Designing a minibinder for a basic surface of a flap endonuclease-1-like protein

A protein surface rich in arginine and lysine poses an awkward chemical problem. Its charges invite acidic partners, but the side chains are flexible and well solvated, so a salt bridge may repay little of the cost of displacing water. The site considered here, on a putative flap endonuclease-1-like 5' DNA nuclease from Actinomycetes, mixes such residues with alanine, leucine and proline. All structures are models, and every gain, loss or lack of effect described is calculated, not measured.

The target sequence is: MALPVLTPEQRQAALVKATEARQARAALLARLKAGELTLAQLFDRDDETAKKIKVSQALRALSGIGPTKAAALMERAGVDEKRRVGGLGAQQRRKLVEAITR

The starting design, a 91-residue minibinder, is: SEEEKEEILILLFYILIFLFEDGKISKKTLKKLLKKVVKAYENGEDLELIAYKIEDKYANEDQFDFYYEVYKSHPDKTVESVIESIEEILS

Predicted structure:
């Protein structure tokens, strides 16, 4: 079974775009950490960058939320530890946002 | 949506084949995971979550993003062609 053959140029373009996607997600997480973007605002975005952010990383970007607290919040909201923002249901989003604002 | 399920199936195929070619999984593991993916697709299971669990276990974020961009650059792949390829590998 053979994969599609990519020229060196096509492979390099895919690598550049993948790097750009990772950088875009990091920039959104930095804004969240800086308080320039709220968790609710992140969850309301429809762009691919926001949708592919790990929920655990988003929670841990918030002040006072480390790995243990993030995991507990996700467990209470019924959110799998590998879930990305784009895969959250409305109730899960609501539970997480309410938990971090109270 | 059915269109999103089809796109994720094609993405999972690329991920698994690249993992095999990069030596990250054996041929035996490739076949096992392909069977799991096809079964999950047929059963309407959450393929997106399966993809992220495969990423966590066998790859890293950079590798997954690369495979996703490769998939996006090959719009001529169809679910039918992917399933045919899987069946050939499993035969």
């Amino acid at each position: 079974m053979a994969l599609p053959v990519l020229t060196p140029e096509q492979r390099q373009a895919a690598l550049v775009k993948a790097t750009e996607a990772r950088q875009a997600r990091a920039a959104l997480l930095a804004r969240l950490k800086a308080g320039e973007l709220t968790l609710a605002q992140l969850f309301d975005r429809d762009d691919e960058t926001a949708k592919k952010i790990k929920v655990s990383q988003a929670l841990r970007a918030l002040s006072g939320i480390g790995p243990t607290k993030a995991a507990a919040l996700m467990e209470r909201a019924g959110v799998d530890e590998k879930r990305r923002v784009g895969g959250l249901g409305a109730q899960q989003r609501r539970k997480l946002v309410e938990a971090i604002t109270r | 949506s059915e269109e999103e399920k089809e796109e994720i199936l094609i993405l999972l195929f690329y991920i698994l084949i690249f993992l095999f070619e990069d030596g990250k999984i054996s041929k035996k593991t490739l076949k096992k995971l392909l069977k799991k993916v096809v079964k999950a697709y047929e059963n309407g299971e959450d393929l997106e979550l399966i993809a992220y669990k495969i990423e966590d276990k066998y790859a890293n974020e950079d590798q997954f993003d690369f495979y996703y961009e490769v998939y996006k650059s090959h719009p001529d792949k169809t679910v039918e062609s992917v399933i045919e390829s899987i069946e050939e590998i499993l035969s």

Initially, binder helix 1 lies against the target's N-terminal residues M1, L3 and P4. Binder helix 3 faces the target loop carrying D80, K82, R83 and R84. Binder helix 4 runs along the target helix from R11 to R25 and also reaches target E48. Each round mutates the binder and compares the variant with the current lead, the best design up to that point.

Round 1 tests E84K, and the prediction is essentially unchanged. Binder E84, in helix 5, has no stable contact with the target, which may explain why reversing its charge matters so little. The variant cannot be placed reliably, however, so the lysine's surroundings are uncertain. The starting design remains the current lead.

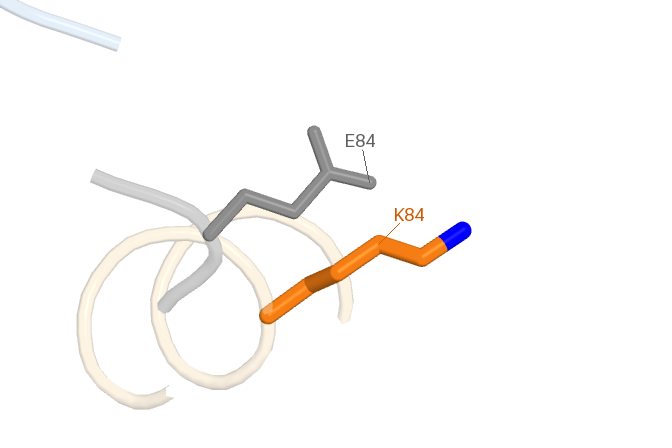
E84K, with no target residue near enough to draw; close-ups show the old side chain in gray, the new in orange and target residues in blue. Throughout, dashed lines are the polar contacts of just the one model drawn; some don't hold up in repeat predictions, and the text doesn't count them.

With E48K+K53H in round 2, the modelled interface deteriorates. In helix 3, binder E48 originally grazes target R83 and G87, while binder K53 forms a salt bridge with target D80. The variant has no dependable binding geometry. A lysine near an arginine could be repelled, and a mostly neutral histidine could weaken the salt bridge, but the two effects cannot be separated.

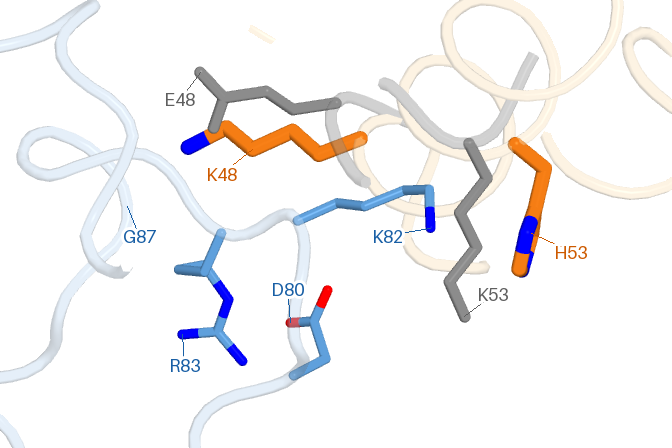
E48K+K53H beside target D80, K82, R83 and G87.

Round 3 introduces F13Y+D46T, which is predicted to destabilize the complex. Binder F13, in helix 1, rests against target M1, and the binder's loop residue D46 pairs with target R83. The mutations add a hydroxyl to a nonpolar contact and remove a complementary charge. Either could be costly, and the variant's placement is too uncertain to say which.

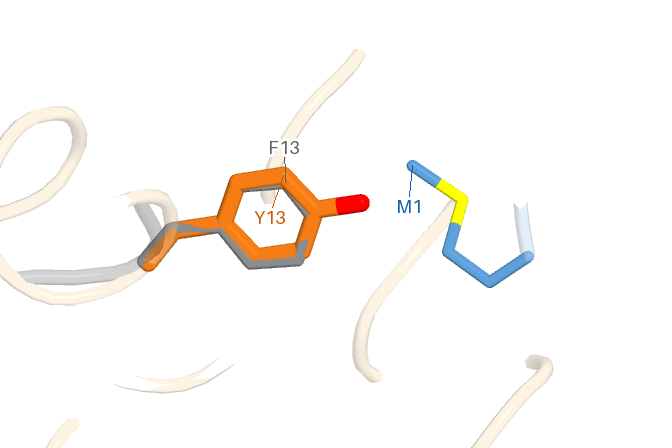
F13Y near target M1, with the variant superimposed on the earlier design's pose.

In round 4, E21Q+I50L comes out ahead in the prediction. Binder E21, in helix 1, lies against target L3, whereas the glutamine only brushes target P4. Position 50, in helix 3, makes no lasting target contact with either side chain. A neutral amide may be easier to accommodate beside this nonpolar segment, or the leucine may help within the binder. Both mutations enter the current lead.

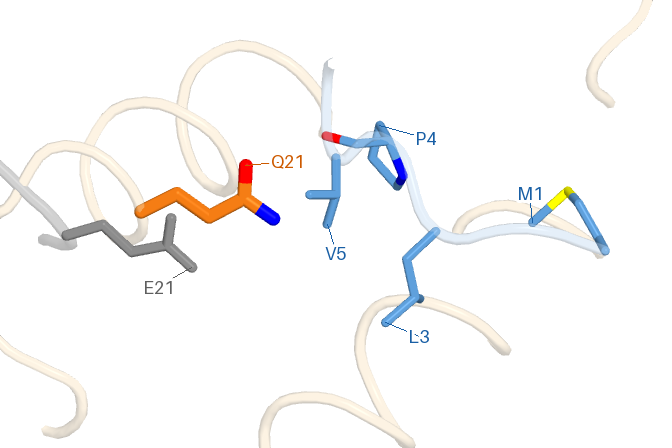
E21Q alongside target M1, L3, P4 and V5.

L49H+Y52Q, in round 5, is predicted to diminish binding sharply. In helix 3, binder L49 nestles against target D80, K82 and R83, and binder Y52 against target R84. Lysine and arginine have hydrocarbon stems that such side chains can cover. Making both positions more polar may forfeit that packing, although the variant yields no trustworthy arrangement in which to check.

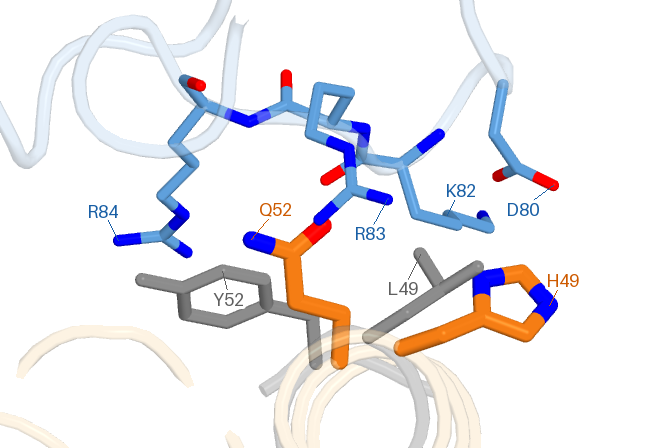
L49H+Y52Q near target D80, K82, R83 and R84, with the variant overlaid on the earlier design's pose.

Round 6 makes S81D, and the variant falls behind in the prediction. Serine and aspartate at this helix 5 position both touch target M1. Elsewhere, binder Q21 gains a hydrogen bond to the backbone of target P4, while binder K53 loses its salt bridge with target D80. That loss, or the cost of putting a carboxylate beside methionine, may account for the result.

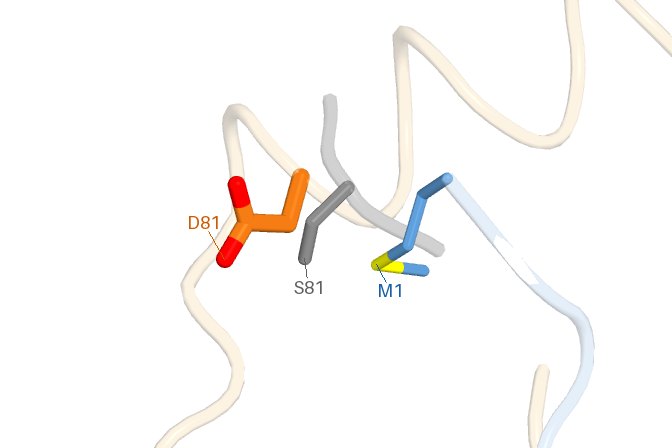
S81D next to target M1.

For D62E in round 7, the modelled interface improves. Binder D62, in helix 4, both touches target R22 and forms a salt bridge with it; the glutamate keeps only the packing. The contacts therefore do not explain the gain, though glutamate's greater helix propensity could contribute. D62E is carried forward.

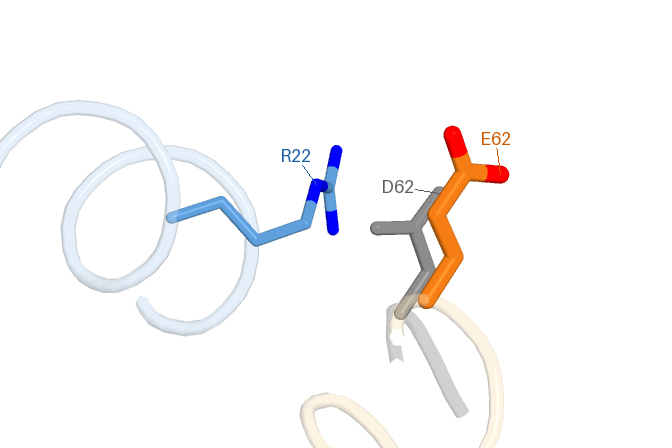
D62E next to target R22.

Round 8 combines L49I+E69Q and is predicted to weaken binding. Binder I49 keeps the leucine's contacts with target D80, K82 and R83, and binder Q69, in helix 4, keeps the glutamate's with target A14, K17 and A18. Nearby, binder Y52 and K53 pick up contact with target K82, and binder D65 pairs with target R22, but the bridge from binder K53 to target D80 is lost. Isoleucine's branching or the missing negative charge could be responsible, even with the same immediate partners.

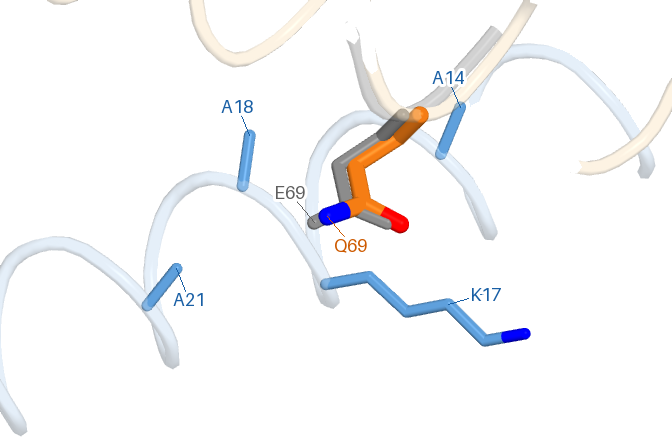
E69Q among target A14, K17, A18 and A21.

H74V, in round 9, is predicted to stabilize the complex. The position lies in the binder loop after helix 4, and both side chains touch target P4. With no new partner to account for the gain, a reasonable inference is that a compact nonpolar group suits the proline ring better than a polar imidazole. Valine joins the current lead.

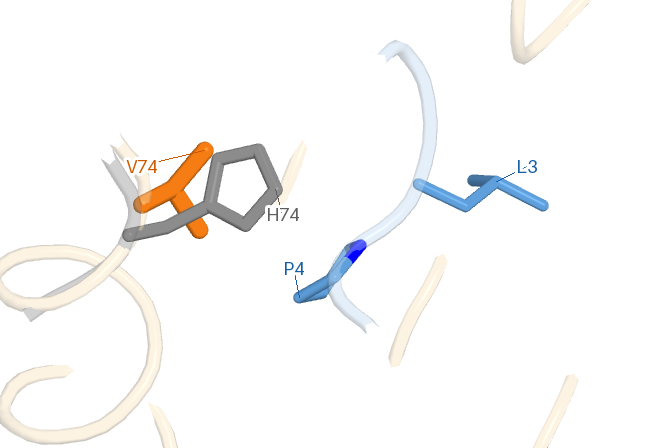
H74V beside target L3 and P4.

In round 10, E61Q+E69T comes out far behind in the prediction. Binder E61 normally forms a salt bridge with target R25, and binder E69 lies over target A14, K17 and A18. The variant cannot be positioned with any certainty. It strips two negative charges from helix 4, opposite a basic helix, and threonine is also a poor helix former; any of these changes may contribute.

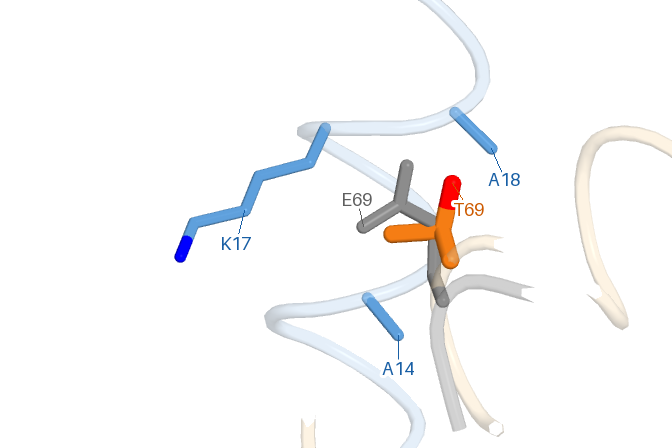
E69T with target A14, K17 and A18.

Round 11 brings L49M+F66W, and the modelled interface worsens. Binder M49 retains target D80 and R83 but loses target K82, which binder Y52 now touches. In helix 4, binder W66 keeps the phenylalanine's contacts with target R11, A14 and L15 and adds a hydrogen bond to the R11 backbone. Meanwhile, binder E61 switches from target R25 to R84, and binder D65 leaves target A18. The new bond apparently does not offset the other changes.

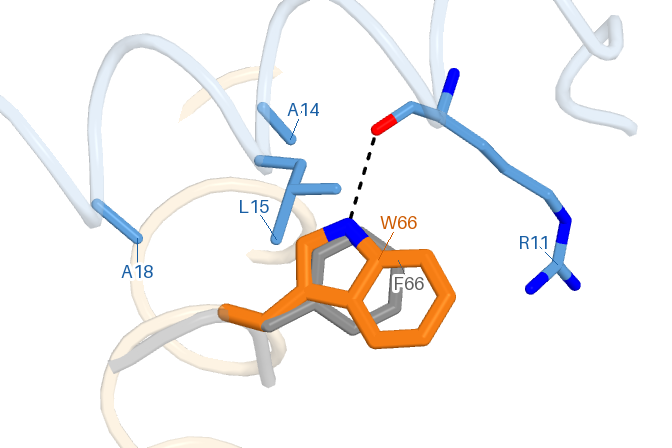
F66W against target R11, A14, L15 and A18.

S85A, in round 12, leaves predicted binding about where it was. Both side chains touch target L3 from binder helix 5, suggesting that the serine hydroxyl adds little here. The current lead keeps its serine.

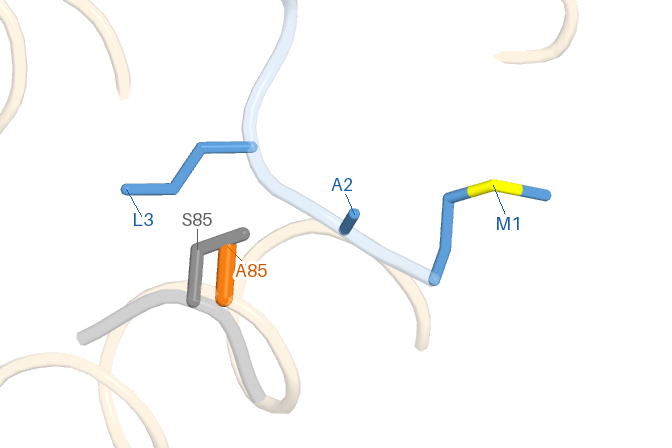
S85A near target M1, A2 and L3.

E55Y+Y68T, in round 13, is predicted to destabilize the complex severely. Binder E55, in helix 3, gives up a salt bridge with target R84, and the tyrosine finds no consistent partner. Binder Y68, in helix 4, hydrogen-bonds to target E48 and leans on target E48 and K52, whereas the short threonine scarcely reaches K52. Binder E48 also loses a salt bridge with target R83. These uncompensated losses probably underlie the decline.

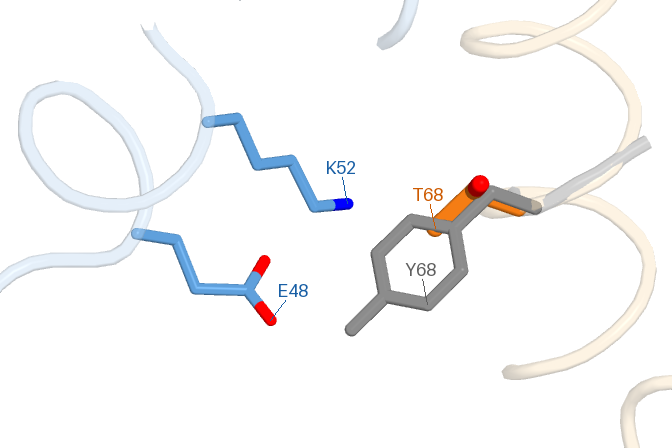
Y68T beside target E48 and K52.

With D56I+I89L in round 14, the modelled interface deteriorates greatly. Binder D56, in helix 3, touches target K82 and pairs with its charge, while binder I89, in helix 5, contacts target L3. Removing the carboxylate is chemically the larger change, but the mutations are not tested apart and the variant's binding mode is unresolved.

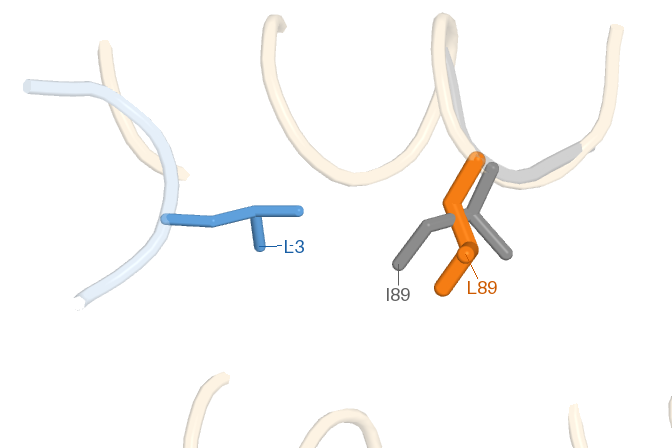
I89L near target L3, with the variant superimposed on the earlier design's pose.

Round 15 tests K53Y+V70M, which is predicted to boost binding. Binder K53 by now only skims target D80 and K82; the tyrosine lies against both and hydrogen-bonds to D80. In helix 4, binder M70 keeps the valine's contact with target L6 and extends to target R11. Binder F18 gains target L6, binder Q21 bonds to the target P4 backbone, and binder D22 pairs with target R11, although binder I17 and V74 lose target L3 and P4, respectively. The larger side chains plausibly fill the interface better, and both are retained.

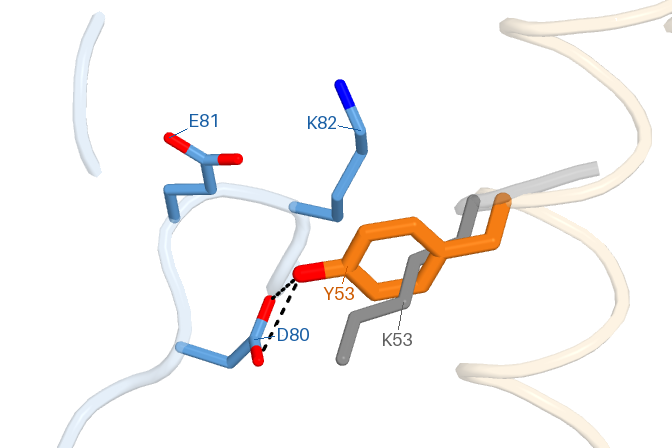
K53Y facing target D80, E81 and K82.

F66W+Y68D, in round 16, makes no appreciable difference to the prediction. Binder W66 again preserves the contacts with target R11, A14 and L15 and bonds to the R11 backbone. Binder D68 trades the tyrosine's hydrogen bond and packing for a salt bridge with target K52, at the price of sitting near the like charge of target E48. Binder M70 gains target A14, and binder D65 loses target A18. Gains and losses may cancel, and neither mutation is kept.

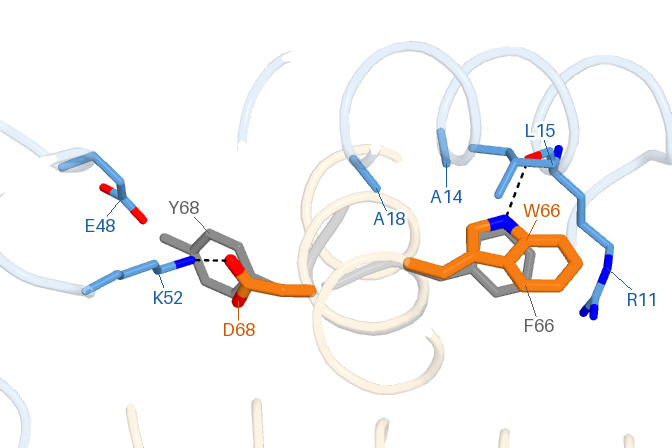
F66W+Y68D with target R11, A14, L15, A18, E48 and K52.

With Y52E+S73F in round 17, the modelled interface improves. Binder E52 keeps the tyrosine's contact with target K82 and replaces its packing against target R84 with a salt bridge. In helix 4, binder S73 hardly reaches target L6, but phenylalanine spreads across target L6, Q10, A13 and A14. Binder I17, F18 and M70 gain target L3, P4 and A14, respectively, while binder Y53 loses its contacts with target D80 and K82. Charge pairing and added nonpolar burial may each help, and both mutations pass into the current lead.

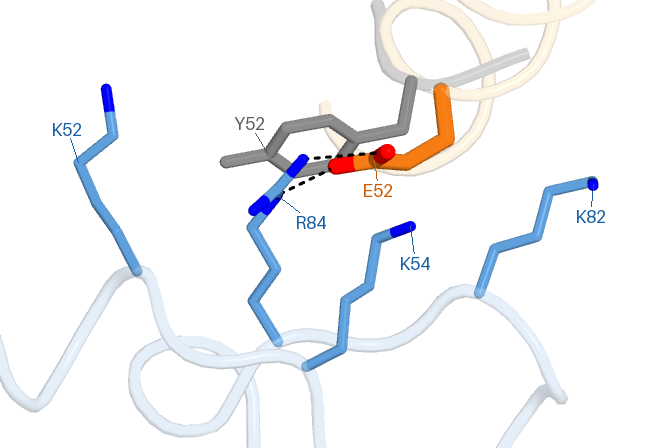
Y52E among target K52, K54, K82 and R84.

In round 18, E69K is predicted to diminish binding drastically. Binder E69 covers target A14, K17 and A18 despite lying near the like charge of target E48. Lysine might seem to relieve that repulsion, yet the variant has no reliable placement. Putting a positive charge beside target K17, on an already basic face, is the likely problem. This reading also fits the setbacks of the paired mutants that neutralize position 69.

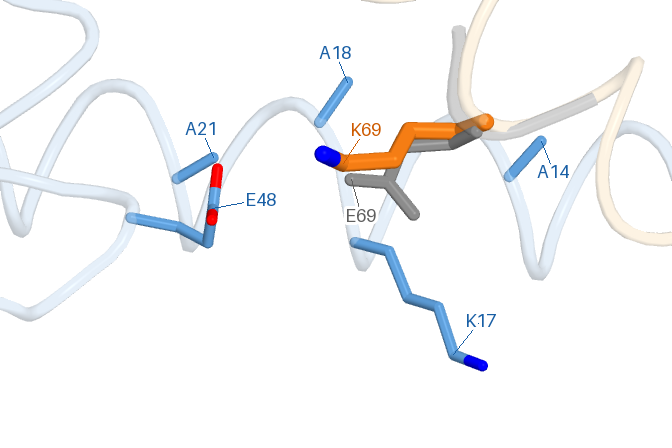
E69K near target A14, K17, A18, A21 and E48.

The best design overall is that of round 17, carrying E21Q+I50L+Y52E+K53Y+D62E+V70M+S73F+H74V. It comes out far ahead of the starting design in the prediction, and its interface is modelled with confidence.

Its sequence is: SEEEKEEILILLFYILIFLFQDGKISKKTLKKLLKKVVKAYENGEDLELLAEYIEDKYANEEQFDFYYEMYKFVPDKTVESVIESIEEILS

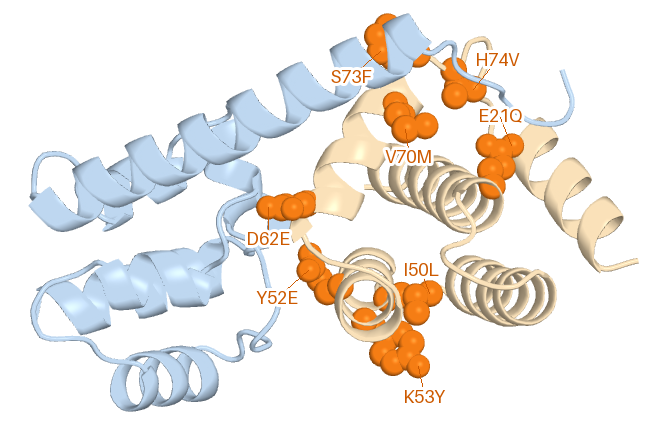
The whole final complex, with the target in pale blue, the binder in pale orange and side chains that differ from the start as orange spheres.

For this target, the predictions favor a nonpolar patch combined with an extensive acidic surface. Binder F66, M70 and F73 together cover target L6, L15, the alanines at 13 and 14, and parts of Q10 and R11, where large hydrophobic side chains appear to fit. Binder Y14, I17, F18 and V74 continue this cover over the target's N-terminal segment, and the neutral binder Q21 bonds to its backbone.

The basic residues favor carboxylates. Binder D46 and E48 meet target R83, binder E52 and E55 meet target R84, and binder D56 meets target K82, with leucine preferred at binder position 49 against the same loop. Binder E61 and D65 pair with target R25, D65 also with target R22 and K52, and binder D22 with target R11. Glutamate is favored at binder positions 62 and 69, even without a salt bridge. Target E48 is the acidic exception, served by binder Y68 and K72.

The predictions argue most directly against a positive charge at binder position 69 and an aspartate at 81. They also discourage removing the acids that face the basic residues or replacing binder L49, although that evidence comes from paired mutations and does not establish what each position contributes alone.